The binder covers an extended stretch near the N terminus of its target, the UPF0102 protein OPDIPICF_00575 from a BD1-7 clade bacterium, along with one face of the helix that follows and some neighbouring loops. It is a 66-residue minibinder with two helices.

Target sequence: MLTDGIVIRLGTNTKTIGDYYEDVALDFLKEQGCQLVTRNFHSRRGEIDLIVKDDKTLVFVEVRFRRNPNYGSPLDTVTKDKQVKLTACAQYFLQTQAKYQHYECRFDAISITGDPDHLDIDWIKQAFVANS

Starting binder: SRFRTFLRRLRKFTKHFFRNMREFLDAVESGGRPSEDDVEDMAELAEIFAALKRQFRREIERERAA

All structures and changes in binding here come from a computational model that judges predicted interfaces, and none is measured. Each mutant is built from, and compared with, the best design so far, called the incumbent.

## Positions 20 and 38

The first mutant swaps N to L at position 20 and D to V at position 38. Binder N20 hydrogen-bonds to target T12, N13 and T16, while binder D38 lies against target R9 and L10, bonding to the L10 backbone. Computed binding goes down sharply, and no reliable pose emerges. Neither new side chain can form hydrogen bonds, a plausible cause.

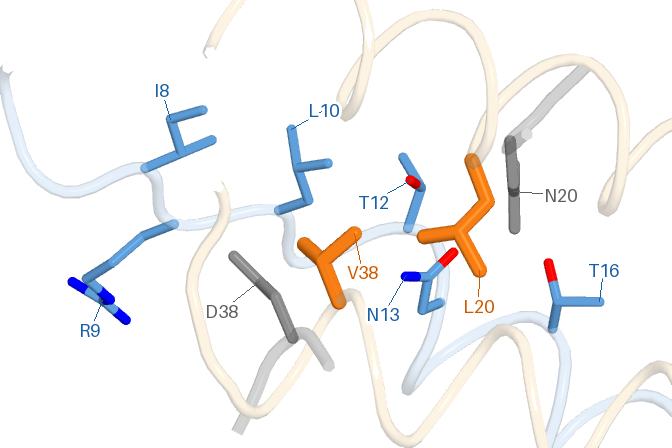
N to L at 20 and D to V at 38, overlaid on the incumbent's pose near target R9, L10, T12 and T16, with old side chains gray, new ones orange and target residues blue. These views use one predicted model apiece and draw its polar contacts as dashes; only those that persist from model to model count as bonds in the text.

## Positions 5, 20 and 38

T to R at position 5, which rests on target D27, joins N to D at 20 and D to A at 38, the same two hydrogen-bonding sites. Predicted binding is greatly reduced, and the binder cannot be placed with confidence. Aspartate lacks asparagine's hydrogen-bond donor, which may matter near the target's T12 backbone.

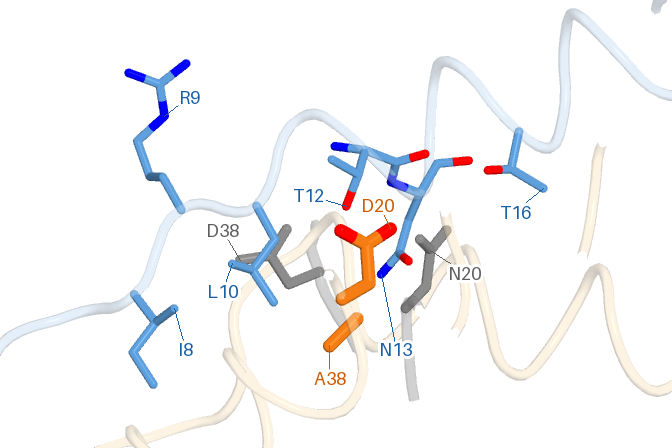
N to D at 20 and D to A at 38, overlaid on the incumbent's pose near target L10, T12 and N13.

## Positions 13, 44 and 51

The swaps are F to S at position 13, E to R at 44 and A to Y at 51. F13 contacts target T16 and Y20; E44 meets target I17, Y21 and R67; A51 adjoins target P116 and D117. The combination is predicted to weaken binding severely, leaving no trustworthy pose. Lost aromatic packing, repulsion from R67 and crowding by tyrosine are all possible causes.

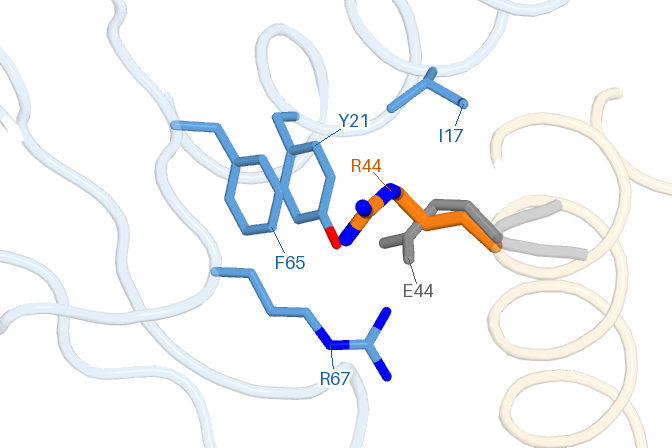
E to R at 44, with target I17, Y21 and R67.

## Positions 32 and 52

G to A at position 32 alters a loop that grazes target I6 and I8, and L to F at 52 enlarges a residue touching target Y20. Computed binding goes down steeply. A32 contacts I8 and F52 still meets Y20, but binder T5 and R9 lose packing against the target helix. Added bulk may shift the binder.

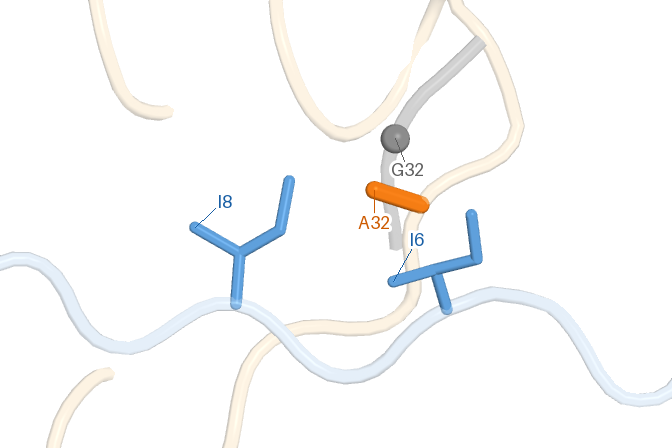
G to A at 32, with target I6 and I8.

## Positions 12 and 38

K to H at position 12 replaces a salt-bridge partner of target D23, and D to G at 38 removes the side chain beside target R9 and L10. Predicted binding is much reduced, with the pose unresolved. Histidine is shorter and mostly uncharged, and glycine destabilizes helices, so either could be responsible.

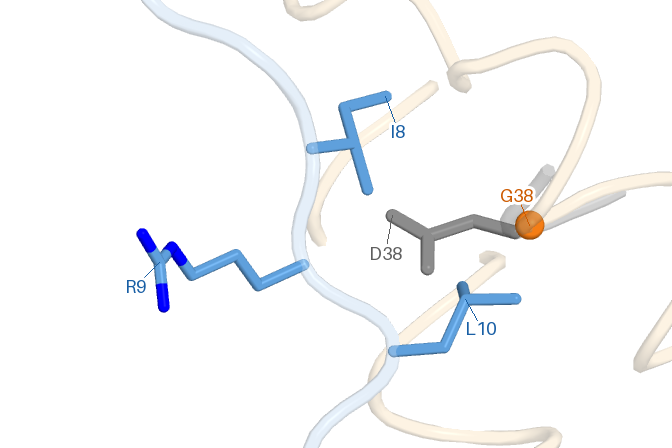
D to G at 38, with target I8, R9 and L10.

## Positions 44 and 45

This mutant pairs E to Q at position 44, which bridges to target R67, with L to P at 45, which lies across target N13, T16 and I17. It is predicted to weaken binding greatly. Q44 keeps only I17, P45 loses T16, and binder R33 loses its backbone bond to target I6. Proline probably distorts the second helix.

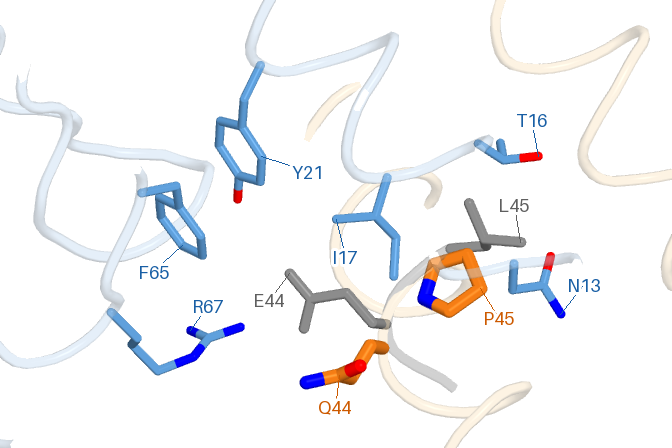
E to Q at 44 and L to P at 45, with target T16, I17 and R67.

## Positions 5, 16 and 44

The swaps are T to R at position 5, H to E at 16 and E to L at 44. The old residues touch target D27, target T16, and target I17, Y21 and R67, respectively. Predicted binding is improved, and this mutant becomes the incumbent.

R5 reaches target D27 and K30, while L44 gives up its polar bonds and packs against target I17 and P116. E16 sits near the like-charged target D19. Better nonpolar packing and a positive charge near D27 plausibly help, though no swap is isolated.

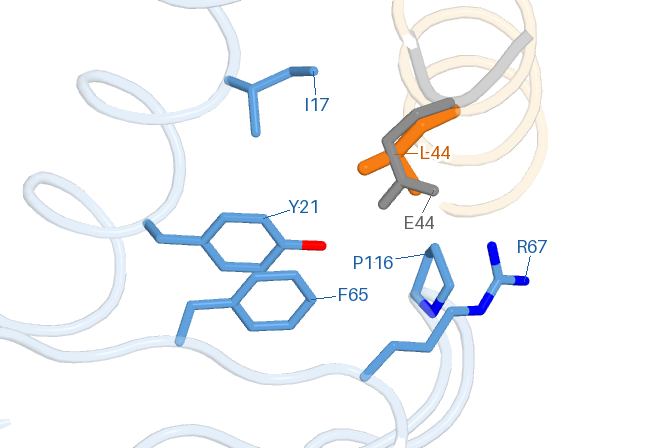
E to L at 44, with target I17, Y21, R67 and P116.

## Positions 38 and 49

D to A at position 38 removes the bond to the target's L10 backbone, and F to Q at 49 changes a residue with no consistent target contact. Predicted binding is essentially unchanged, and the incumbent stays. A38 only brushes the target, and Q49 stays clear. The aspartate thus seems dispensable here, shifting suspicion for the second mutant toward position 20.

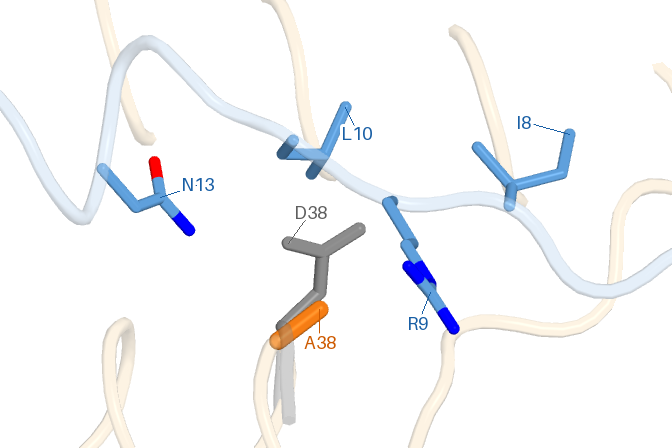
D to A at 38, with target R9, L10 and N13.

## Positions 9 and 27

R to Q at position 9 accompanies A to L at 27. Binder R9 lies along target Y20, D23 and V24 and pairs with target D27; A27 touches target I8. Computed binding goes down. L27 adds target L10, but Q9 scarcely meets the target, and binder R5 and K12 also lose packing. The first helix appears to loosen.

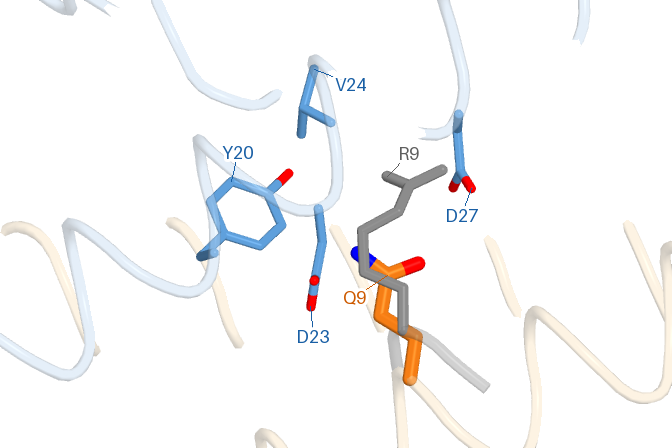
R to Q at 9, with target Y20, D23, V24 and D27.

## Positions 37, 38 and 54

Next come D to N at position 37, D to W at 38 and R to Y at 54. Both aspartates lie by target R9, and R54 forms a salt bridge with target D117. Predicted binding is reduced. W38 contacts target L10 and N13, N37 and Y54 hold nothing steadily, and binder N20 loses bonds to target T12 and N13. The missing salt bridge or tryptophan's bulk could explain it.

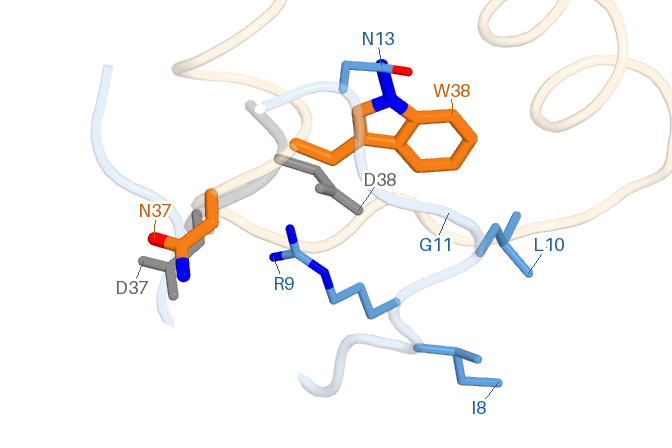
D to W at 38 and D to N at 37, with target R9, L10 and N13.

## Positions 9 and 49

R to I at position 9 replaces the arginine spanning target Y20 to D27, alongside F to Q at the non-contacting position 49. The pair is predicted to strengthen binding and gives the new incumbent.

I9 packs against target Y20 and D23, binder R5 takes over the salt bridge to D27, and binder E23 gains target L10. Since Q49 makes no steady contact and appeared in a neutral mutant, isoleucine is the likelier contributor. Its nonpolar surface may suit the tyrosine ring better than glutamine's amide does.

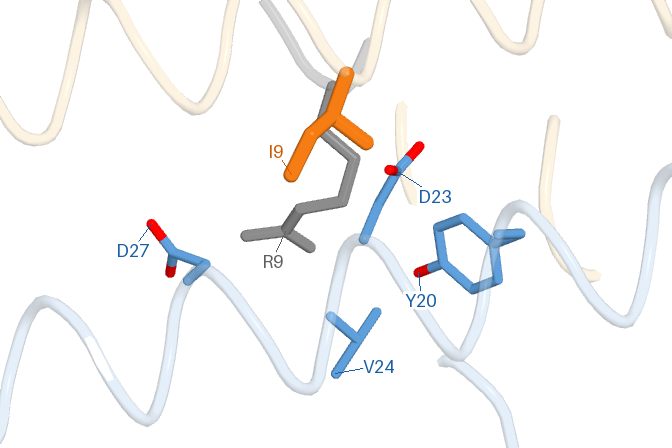
R to I at 9, with target Y20, D23, V24 and D27.

## Positions 27, 32 and 38

The swaps are A to L at position 27, G to S at 32 and D to E at 38, all beside the target's extended stretch around I8 and L10. Computed binding barely moves, so the incumbent stands. L27 and S32 make no lasting contact, and E38 only skims the surface. These side chains apparently contribute little.

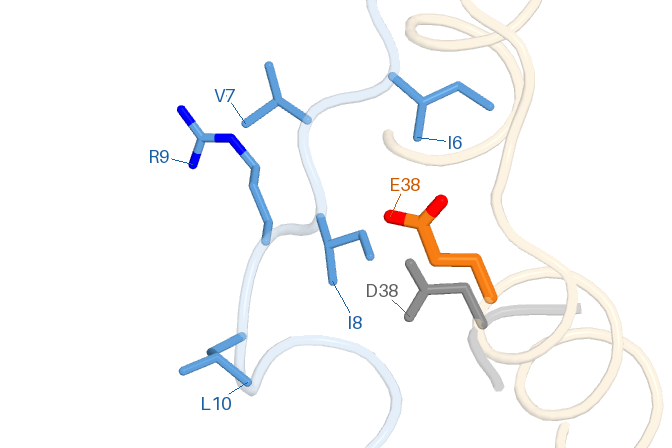
D to E at 38, with target I8, R9 and L10.

## Positions 42 and 47

M to Q at position 42 changes a residue grazing target N13, and E to L at 47 removes a salt bridge to target R67. Computed binding goes down heavily, with no dependable pose. With position 44 already leucine, R67 loses its remaining acidic partner, though M42 may also support the binder's own fold.

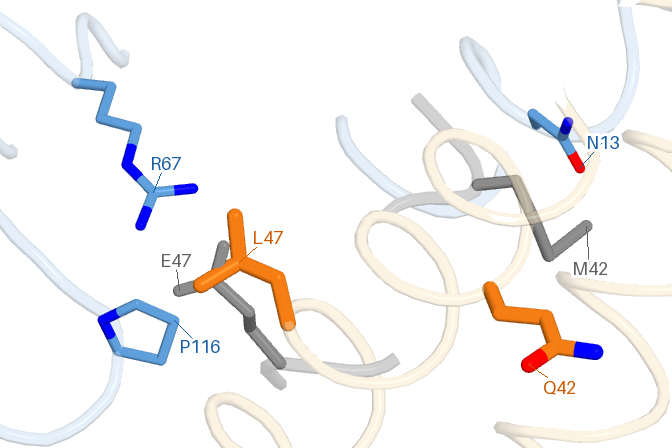
E to L at 47 and M to Q at 42, overlaid on the incumbent's pose near target N13 and R67.

## Positions 5, 20 and 44

This mutant carries R to W at position 5, N to P at 20 and L to F at 44. R5 now bridges to target D27 and E31, N20 bonds to target T12, N13 and T16, and L44 touches target I17. Predicted binding is drastically reduced, and placement is uncertain. Losing the charge pairs and putting proline inside a helix could each suffice.

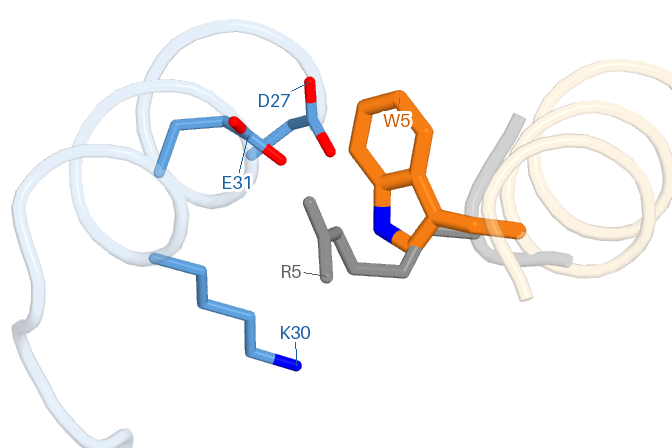
R to W at 5, overlaid on the incumbent's pose near target D27, K30 and E31.

## Positions 33, 41 and 44

The swaps are R to H at position 33, D to L at 41 and L to Q at 44. R33's backbone pairs with target I6 and I8, D41 hydrogen-bonds to target T14, and both D41 and L44 touch target I17. Together they are predicted to weaken binding. H33 bonds only to I8, L41 makes glancing contact, and Q44 retains I17. The lost hydrogen bonds are a reasonable explanation.

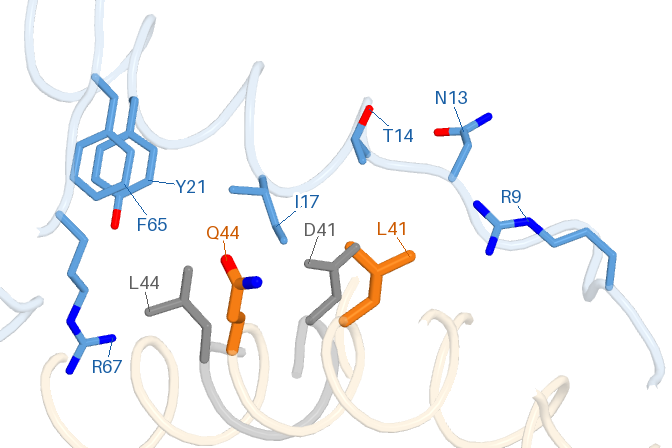
D to L at 41 and L to Q at 44, with target N13, T14 and I17.

## Positions 23 and 27

E to Q at position 23 comes with A to N at 27. Binder E23 touches target L10 and bonds to target T12, while A27 meets target I8. Predicted binding is about the same, and neither swap is kept. Q23 preserves the T12 bond, suggesting that it needs no charge, and N27 merely brushes L10.

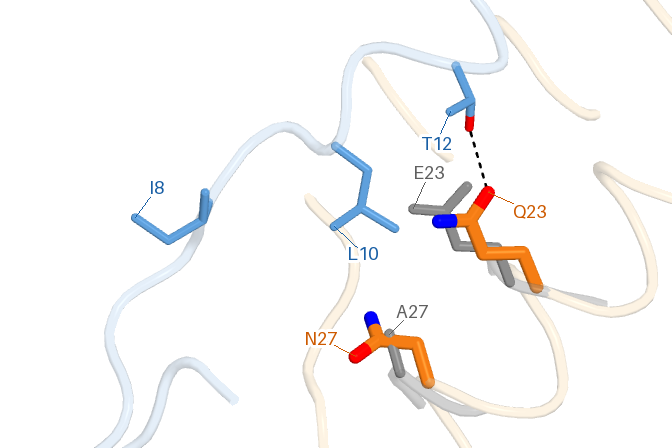
E to Q at 23 and A to N at 27, with target I8, L10 and T12.

## Positions 30 and 45

S to H at position 30 alters a faint contact with target T3, and L to N at 45 replaces the leucine covering target N13, T16 and I17. Computed binding goes far down. H30 finds no steady partner, N45 trades the packing for a hydrogen bond to N13, and binder R2 and R5 lose target E31. As with proline, losing leucine's nonpolar cover probably unseats the binder.

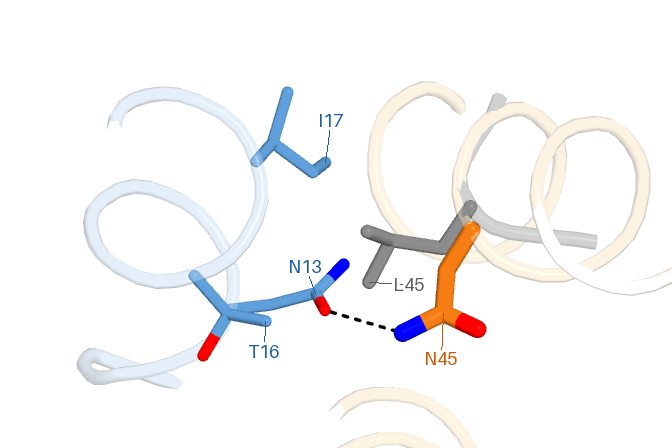
L to N at 45, with target N13, T16 and I17.

## Positions 20, 44 and 47

N to D at position 20, beside target T12, N13 and T16, joins L to E at 44, on target I17, and E to A at 47, the partner of target R67. Predicted binding is reduced. E44 regains Y21 and R67 and A47 touches target P116, but D20 hydrogen-bonds only to T16. Moving the salt bridge apparently cannot offset the changes at 20 and 44.

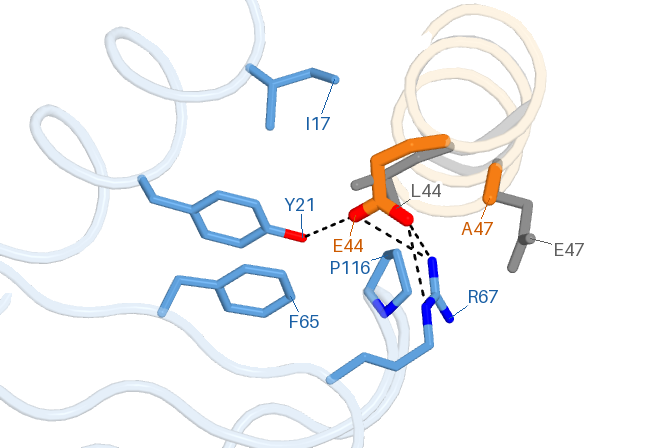
L to E at 44 and E to A at 47, with target I17, Y21, R67 and P116.

## What the predictions favor

The best design is the eleventh mutant, with T to R at position 5, R to I at 9, H to E at 16, E to L at 44 and F to Q at 49. Its predicted binding is greatly improved over the start, and its modelled interface is confident.

Final binder: SRFRRFLRILRKFTKEFFRNMREFLDAVESGGRPSEDDVEDMALLAEIQAALKRQFRREIERERAA

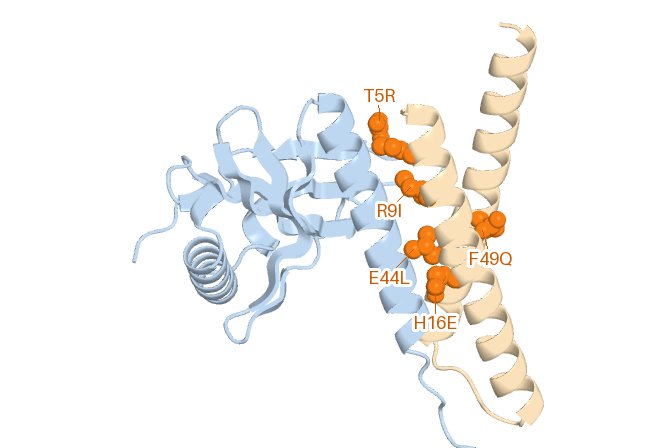
The final complex, with the target pale blue, the binder pale orange and side chains that differ from the start as orange spheres.

The predictions favor nonpolar cover over target T16, I17, Y20 and P116, supplied by binder I9, F13, L44, L45, I48 and L52. Around it they favor complementary charges: binder R5 for target D27 and E31, K12 for D23, E47 for R67 and R54 for D117. Near the start of the target helix they favor binder N20 and D41 as hydrogen-bonding partners, with the backbone at 33 paired to target I6 and I8.

Binder positions 23, 27, 38 and 49 appear more permissive. Because swaps always come in groups, each preference is an inference, but the predictions argue against prolines in the helices, polar residues at 45, replacing N20, added aromatic bulk in close-packed sites, and leaving target R67 without an acidic partner.